Reading a nanobody interface with a Rieske domain protein

A loop phenylalanine offers the only aromatic ring at this site on a Rieske domain-containing protein from a Flavobacteriales bacterium. The binder is a nanobody, numbered sequentially along its chain, as is the target. All structures and binding effects are predictions from modelled interfaces, not measurements.

Target: MPRYLIIPIIICTLSLSECRNNSNEHTIPDVRVNIDIDVNLPQYNNLNFIGGWVYLKGGYNGIIVHRSTVDVLAAYERQAPYLVEEGCRIDVDSNGVTCRDHCSGSEWLLFDGQLVKGPAPYPLKQYRSSFDGVRLSIRN

Starting nanobody: QVQLQESGGGLVQPGGSLRLSCAASGDISGAVLMGWYRQSPGKQRELVATITSGGIAVHVYSVKGRFTISRENAKNAWYLQMNSLKPEDTGVYYCHALFSSGASSWGQGTQVTVSS

Backbone model:
């Protein structure tokens, strides 16, 4: 019956998650991000220096904020974009320039989120940020 | 308005070496990151190596141990020493500077071809 074979929509309804589940196990699910901080507060003092960074709660598994230039506070998702269901978080290295996922050994450059070392296949997931010199807003 | 110019590209056999140079036409004291990117045919430009104003060098894994980024502040220049070249290193190599303002400067690119 051609109608029940268009039921690939119904079979695809039963297996819609399978079609999406087969696409990419390294893709981080979108979650709402709506964070505002005042960079003058003492806990954020590191953000007043180029190369400074802090961790924030939020996003899928945390956020790294990095002061990349005078005008740019970059906000990255801390969940590694590799085997996301394993839940491995990215740690900033002691040099303050790279970060890594200790589970996989993947590494990234904090200044622009670019991949330095696999097996992760993607750059860091980056949230939109705006900075007016005092307030940092992070949104997705 | 800093202008960047690459030199040192060319044709080389596998296992050979090249040294790329990037010369800046102006003051680069405001640069926070200097680097090299490459673009293979049909692919996007990809990171090769960077060096911070503080001298911290980062090389992507595929070139680590074979390529070395360095800089010479007195000459407003930085370099990419490329050893043990492989055919997969073929591409157009661009030098790059990221300034404290967030502005970027890019060179025009120099061709590197590794083939027998």
């Amino acid at each position: 019956m051609p109608r029940y074979l268009i039921i690939p929509i119904i079979i695809c309804t039963l297996s819609l998650s399978e079609c999406r589940n087969n696409s990419n196990e390294h893709t981080i699910p979108d979650v709402r991000v709506n964070i505002d901080i005042d960079v003058n507060l003492p806990q954020y003092n590191n953000l007043n220096f180029i190369g400074g960074w802090v961790y924030l709660k939020g996003g899928y598994n945390g956020i790294i904020v990095h002061r990349s230039t005078v005008d740019v506070l970059a906000a990255y998702e801390r969940q590694a974009p590799y085997l996301v269901e394993e839940g491995c978080r990215i740690d900033v290295d002691s040099n303050g320039v790279t970060c890594r996922d200790h589970c996989s050994g993947s590494e990234w450059l904090l200044f622009d989120g670019q991949l330095v070392k696999g097996p992760a296949p993607y750059p860091l997931k980056q949230y939109r940020s705006s900075f007016d010199g005092v307030r940092l807003s992070i949104r997705n | 308005q800093v202008q960047l110019q690459e030199s040192g590209g060319g044709l080389v056999q596998p296992g050979g070496s090249l040294r790329l140079s990037c010369a800046a036409s102006g003051d680069i004291s405001g640069a926070v990151l200097m680097g090299w990117y490459r673009q293979s045919p049909g692919k996007q430009r990809e990171l090769v190596a960077t060096i911070t104003s503080g001298g911290i060098a980062v090389h992507v894994y595929s070139v680590k141990g074979r390529f070395t980024i360095s800089r010479e502040n007195a000459k407003n220049a930085w370099y990419l020493q490329m050893n043990s070249l492989k055919p997969e290193d073929t591409g157009v190599y661009y030098c790059h500077a990221l300034f404290s303002s967030g502005a970027s400067s890019w060179g025009q690119g120099t061709q590197v071809t590794v083939s027998s």

That ring, target Phe111, meets Leu33 in the nanobody's CDR1, while neighbouring Val32 rests on target Ile50. CDR2 covers target Val97, Thr98, Leu109 and Val116, and CDR3 lies along target Thr69 and Val70. Every replacement below is in the nanobody, and each mutant is compared with the parent sequence, the best design so far.

Q: Is the target predicted to be bound less tightly after changing glycine 54 to aspartate, leucine 98 to phenylalanine and serine 101 to histidine?

A: Yes, far less tightly. In the parent, Gly54 in CDR2 has no lasting contact, while in CDR3 Leu98 packs against target Thr69 and Ser101 grazes target Thr69 and Asp71. The mutant has no reliable pose, and no single replacement can be blamed.

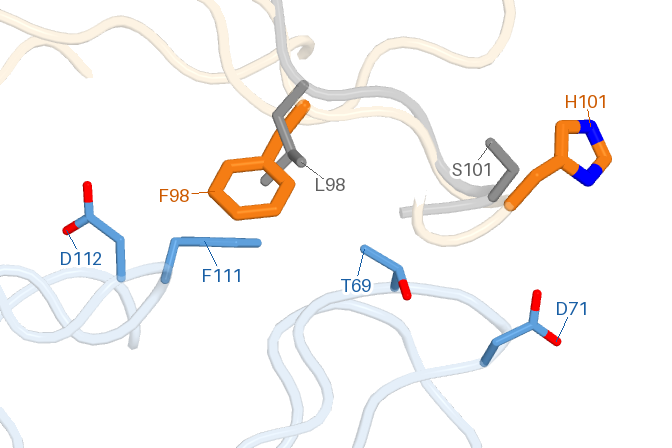
Replacements to Phe98 and His101 with target Thr69, Asp71, Phe111 and Asp112; old side chains are gray, new ones orange and target residues blue. Throughout, dashed lines are the polar contacts of just the one model drawn; some don't hold up in repeat predictions, and the text doesn't count them.

Q: Does changing alanine 31 to valine, phenylalanine 99 to tryptophan and serine 101 to histidine make a weaker predicted binder?

A: No, a stronger one. Position 31 in CDR1 stays clear of the target, position 99 in CDR3 still brushes target Thr69, and His101 keeps only the light touch on target Asp71. These contacts do not explain the gain. All three replacements enter the parent sequence.

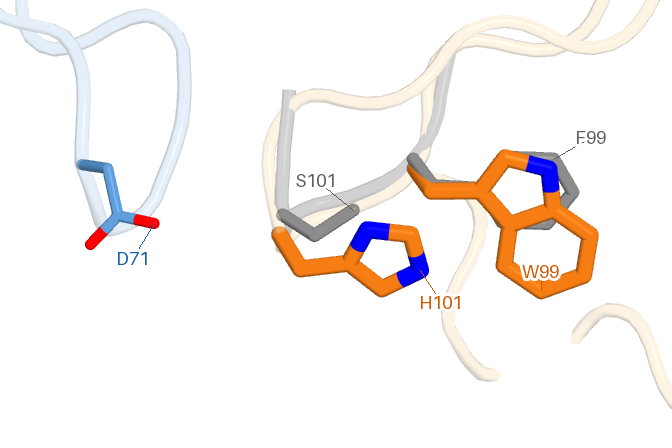
Replacements to His101 and Trp99, with target Asp71.

Q: Does changing glycine 30 to asparagine impair modelled binding?

A: No, it improves it, and Asn30 is kept. Neither residue makes steady contact with the target. Asparagine is less flexible than glycine and might steady CDR1.

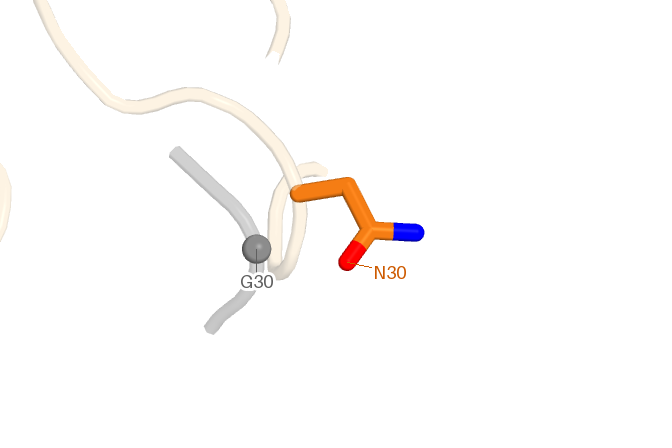
Glycine 30 to asparagine, with no target residue near enough to draw.

Q: Is the target expected to be bound less tightly after changing tryptophan 99 to phenylalanine?

A: No, about equally tightly. Either ring only skims target Thr69, so tryptophan probably contributed little to the earlier gain. The parent retains Trp99.

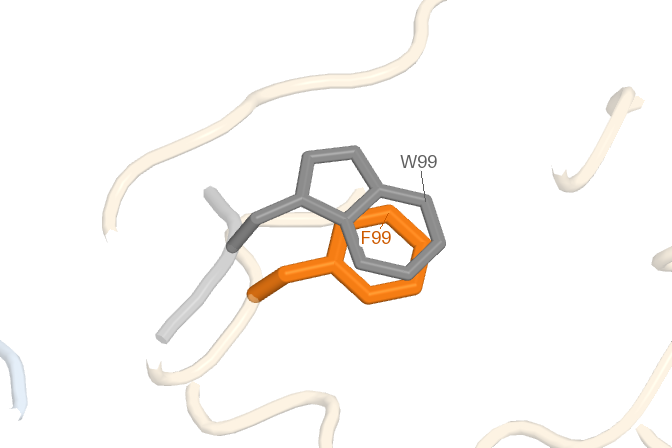
Tryptophan 99 to phenylalanine, with no target residue in range.

Q: Does changing serine 100 to leucine make a weaker binder in the model?

A: Yes, weaker, so serine stays. The backbone of this CDR3 residue hydrogen-bonds to target Thr69 and to the backbone of target Val70. Leucine preserves those bonds and adds packing against Val70, so the contacts leave the loss unexplained. A small polar side chain may suit this closely paired stretch better.

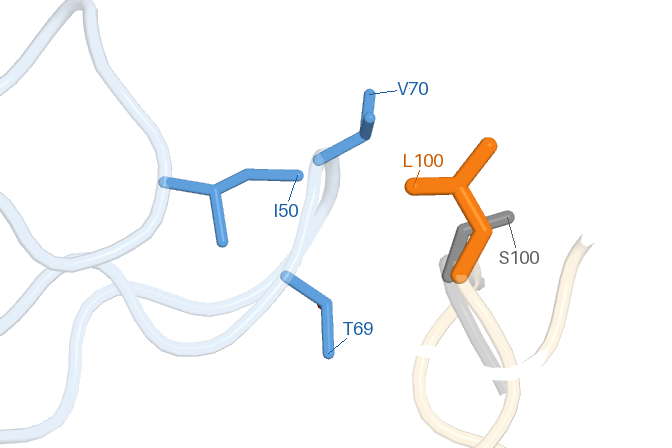
Serine 100 to leucine, with target Ile50, Thr69 and Val70.

Q: Does changing isoleucine 56 to tyrosine impair predicted binding?

A: Yes, binding is impaired, and Ile56 remains. In CDR2 it lies against target Val97, a natural hydrophobic pairing. Tyrosine keeps that contact and also packs against and hydrogen-bonds to target Asn95. Perhaps the new bond fails to repay the cost of displacing water from polar groups.

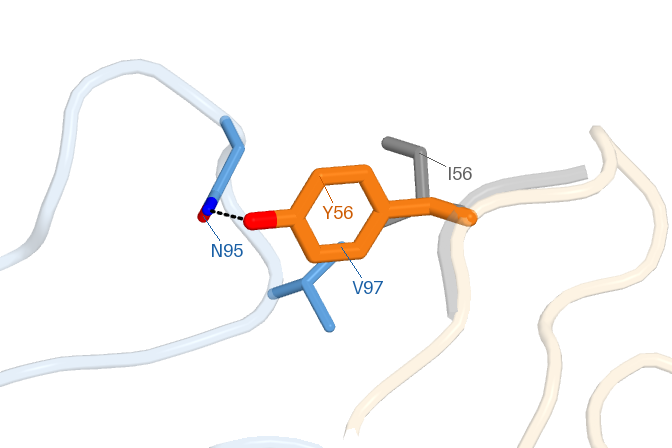
Isoleucine 56 to tyrosine, with target Asn95 and Val97.

Q: Will the modelled target be bound less tightly after changing glycine 102 to asparagine?

A: No, more tightly, and Asn102 joins the parent sequence. Glycine grazes target Thr69 and Val72, whereas asparagine grazes target Asp71. Such faint contacts explain little, though CDR3 may benefit from reduced flexibility.

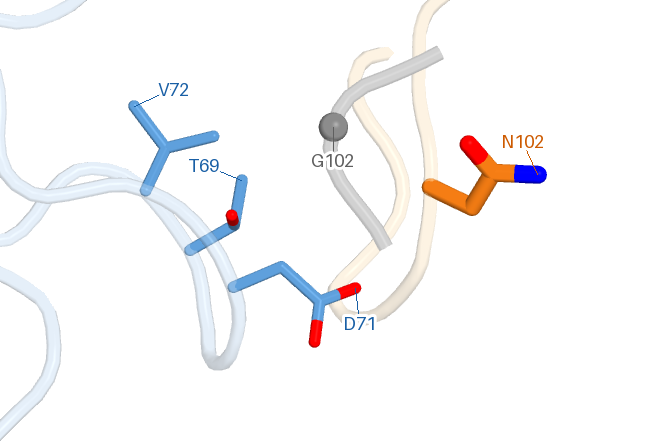
Glycine 102 to asparagine, with target Thr69, Asp71 and Val72.

Q: Does changing serine 53 to glycine, leucine 98 to phenylalanine and asparagine 102 to serine make a weaker predicted binder?

A: Yes, much weaker, and the mutant is dropped. Ser53 in CDR2 has no stable contact to lose, but Leu98 rests on target Thr69 and Asn102 brushes target Asp71. No dependable pose emerges. The earlier mutant without one also carried Phe98, making it a suspect.

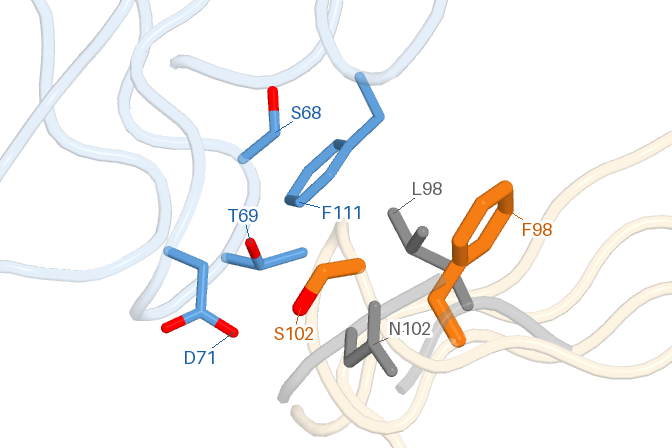
Replacements to Phe98 and Ser102, overlaid on the parent's pose, with target Ser68, Thr69, Asp71 and Phe111.

Q: Does changing serine 100 to leucine, asparagine 102 to serine and alanine 103 to threonine impair computed binding?

A: Yes, severely, so none is adopted here. Leu100 keeps the backbone bond to target Val70 and adds packing on target Ile50 and Val70. Ser102 trades a light touch on target Asp71 for a hydrogen bond to target Thr69, while position 103 in CDR3 stays out of contact. The added contacts do not account for the loss, although Leu100 has already been unfavorable alone.

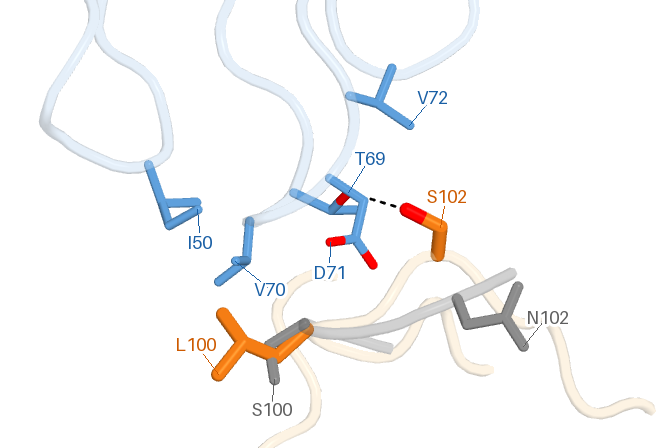
Replacements to Leu100 and Ser102, with target Ile50, Thr69, Val70, Asp71 and Val72.

Q: Is the target predicted to be bound less tightly after changing leucine 98 to phenylalanine, serine 100 to leucine and serine 104 to threonine?

A: Yes, far less tightly, and the parent stands. Ser104 in CDR3 has no steady contact, but the other replacements enlarge the residues holding target Thr69 and Val70. Crowding might explain why the mutant finds no convincing pose.

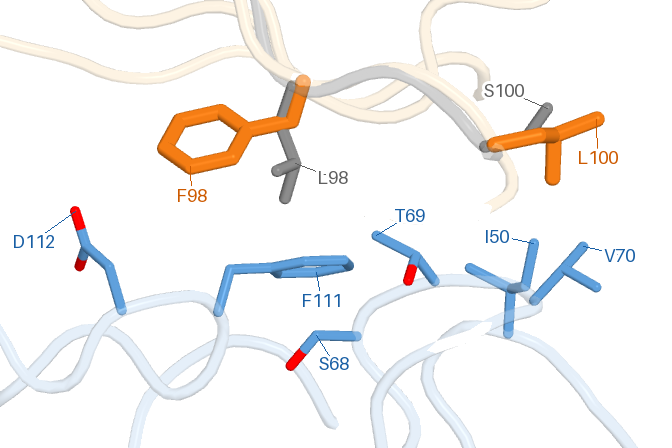
Replacements to Leu100 and Phe98 on the parent's pose, with target Ile50, Ser68, Thr69, Val70, Phe111 and Asp112.

Q: Does changing leucine 98 to phenylalanine alone make a weaker predicted binder?

A: Yes, much weaker, so leucine stays. The nanobody adopts a different pose, with Phe98 against target Asn95 instead of Thr69. The broad, rigid ring seems to fit poorly where leucine sits.

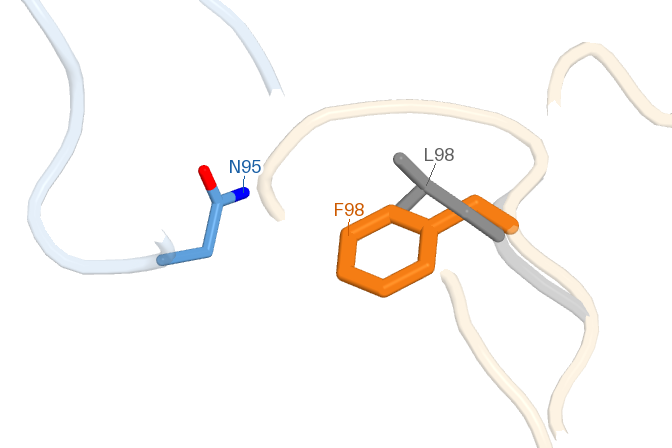
Leucine 98 to phenylalanine, with the parent laid onto the mutant's pose and target Asn95 drawn.

Q: Does changing serine 100 to leucine impair modelled binding now that the parent carries Asn102?

A: Yes, greatly, and Ser100 remains. Serine pairs with the backbone of target Val70, but with leucine no trustworthy pose appears. The penalty is larger than before, suggesting that the surrounding loop influences how much bulk is tolerated.

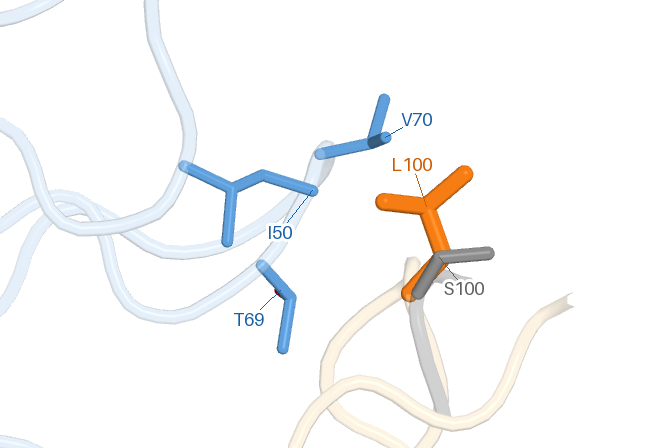
Serine 100 to leucine on the parent's pose, with target Ile50, Thr69 and Val70.

Q: Is the target expected to be bound less tightly after changing alanine 103 to threonine?

A: No, more tightly, and Thr103 is carried forward. Neither residue has a lasting target contact, so the effect may come through loop shape. In this new parent, Asn102 packs against target Thr69 and Val72. The earlier triple mutant containing Thr103 evidently hid a useful replacement.

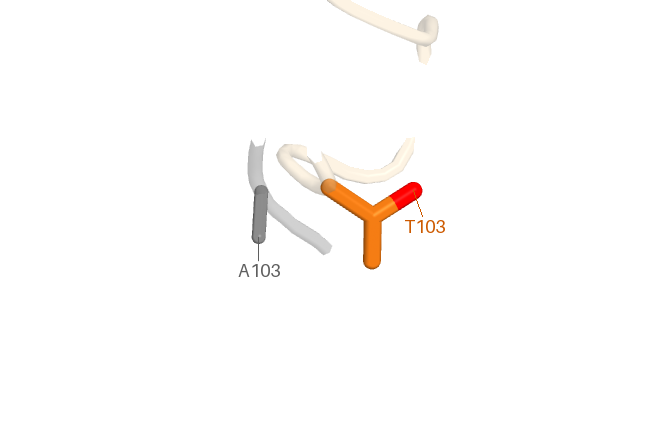
Alanine 103 to threonine, with no target residue close enough to show.

Q: With Thr103 in place, does changing leucine 98 to phenylalanine make a weaker predicted binder?

A: Yes, far weaker, and leucine is retained. Its packing on target Thr69 gives way to an uncertain pose, so the altered loop seems no more welcoming to the ring.

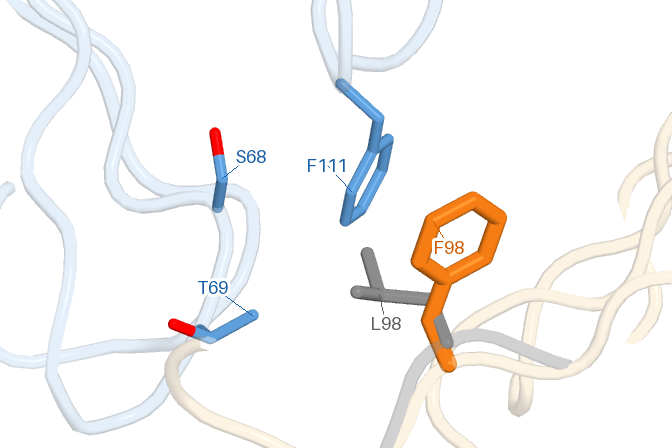
Leucine 98 to phenylalanine on the parent's pose, with target Ser68, Thr69 and Phe111.

Q: Does changing serine 53 to glycine, leucine 98 to phenylalanine and serine 100 to leucine impair computed binding?

A: Yes, severely, so the parent is unchanged. No credible pose replaces its hold on target Thr69 and Val70. Both CDR3 replacements are unfavorable alone, so this says little about Gly53.

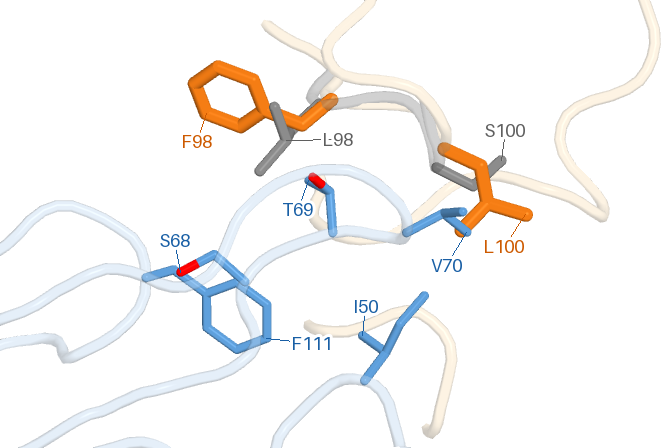
Replacements to Phe98 and Leu100 on the parent's pose, with target Ile50, Ser68, Thr69, Val70 and Phe111.

Q: Will the modelled target be bound less tightly after changing leucine 98 to phenylalanine, serine 100 to leucine and asparagine 102 to serine?

A: Yes, far less tightly, and the mutant is set aside. Phe98 reaches target Phe111 as well as Thr69, and Leu100 adds packing on target Ile50 and Val70. Position 102 exchanges packing on target Thr69 and Val72 for a backbone hydrogen bond to Thr69. Nanobody Leu47 gains target Leu109 and Gln114, and nanobody Thr50 also meets Leu109, but His101 loses its packing on target Val70. The bulkier residues may shift the interface into a poorer fit.

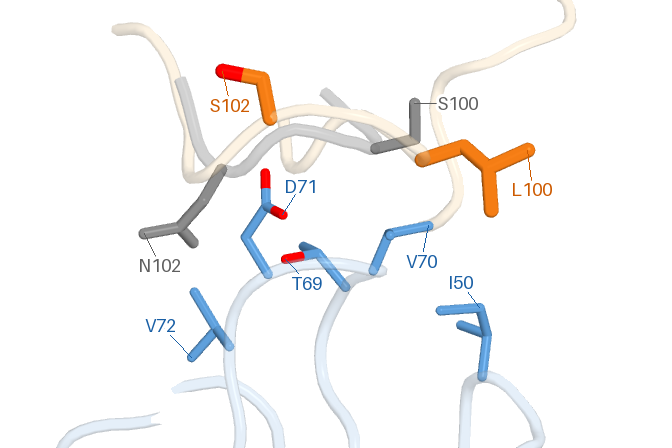
Replacements to Leu100 and Ser102, with target Ile50, Thr69, Val70, Asp71 and Val72.

Q: Does changing valine 32 to tyrosine make a weaker predicted binder?

A: Yes, much weaker, so Val32 stays. This compact CDR1 side chain now nestles against target Ile50 and Phe111, both hydrophobic. Tyrosine yields no reliable pose, probably because its ring and hydroxyl need more room.

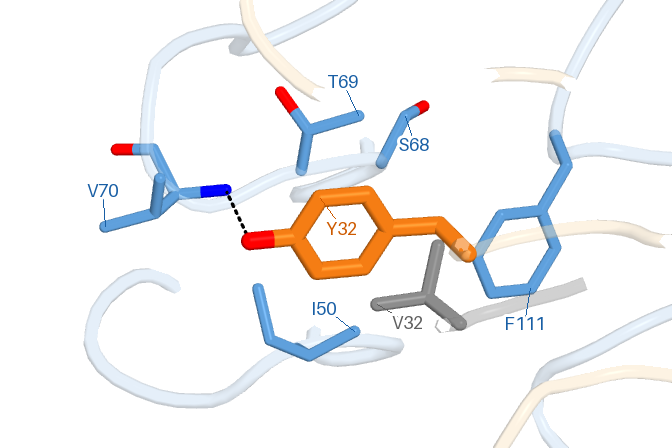
Valine 32 to tyrosine, with target Ile50, Ser68, Thr69, Val70 and Phe111.

Q: Does changing leucine 98 to phenylalanine, asparagine 102 to serine and serine 104 to threonine impair modelled binding?

A: Yes, greatly, and none is kept. In the parent, Leu98 and Asn102 both lean on target Thr69, while Ser104 has no steady contact. The mutant's pose is uncertain. Phe98 alone could explain this, leaving the other replacements unresolved.

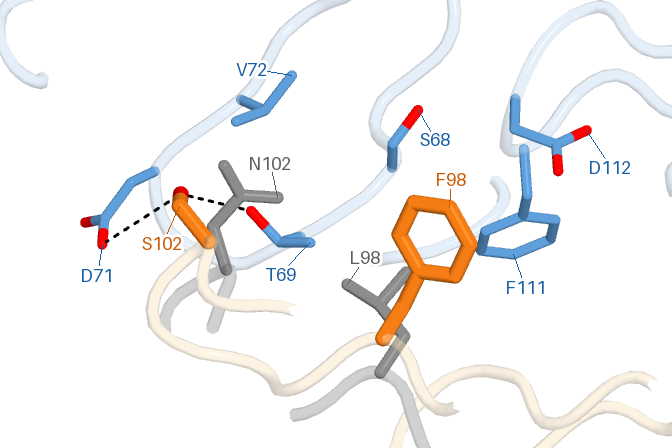
Replacements to Ser102 and Phe98, with target Ser68, Thr69, Asp71, Val72, Phe111 and Asp112.

The best design carries Asn30, Val31, Trp99, His101, Asn102 and Thr103. It has a confidently modelled interface and is predicted to bind far better than the start.

Final nanobody: QVQLQESGGGLVQPGGSLRLSCAASGDISNVVLMGWYRQSPGKQRELVATITSGGIAVHVYSVKGRFTISRENAKNAWYLQMNSLKPEDTGVYYCHALWSHNTSSWGQGTQVTVSS

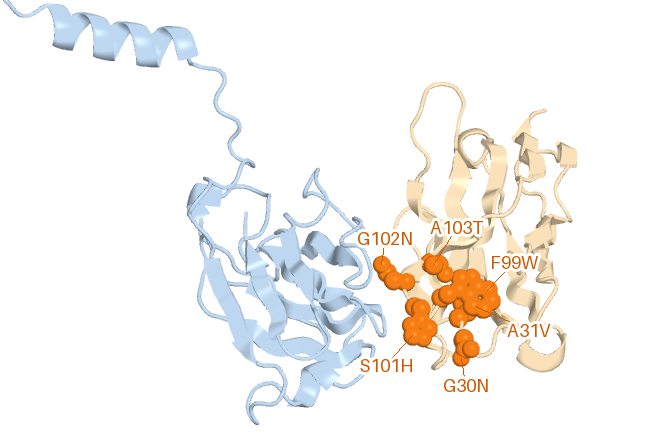
The final complex, with the target pale blue, the nanobody pale orange and side chains that differ from the start as orange spheres.

The predictions favor compact hydrophobic side chains at the heart of this interface: nanobody Val32 against target Ile50 and Phe111, Ile56 against target Val97, and Leu98 against target Thr69. They favor small Ser100 pairing with the backbone of target Val70, followed by His101 on that valine and Asn102 on target Thr69 and Val72.

Other supports are never varied. Nanobody Leu33 meets target Phe111, Thr52 meets target Val97, and Val58 covers target Thr98 and Val116. In the framework, Tyr37 hydrogen-bonds to target Asp112, while Tyr61 pairs backbones with target Val116 and packs against target Lys117.

The models discourage tyrosine at nanobody positions 32 and 56, phenylalanine at 98 and leucine at 100, even where these add contacts. They favor preserving the central fit and refining the loops around it with modest polar replacements such as Asn30, Asn102 and Thr103.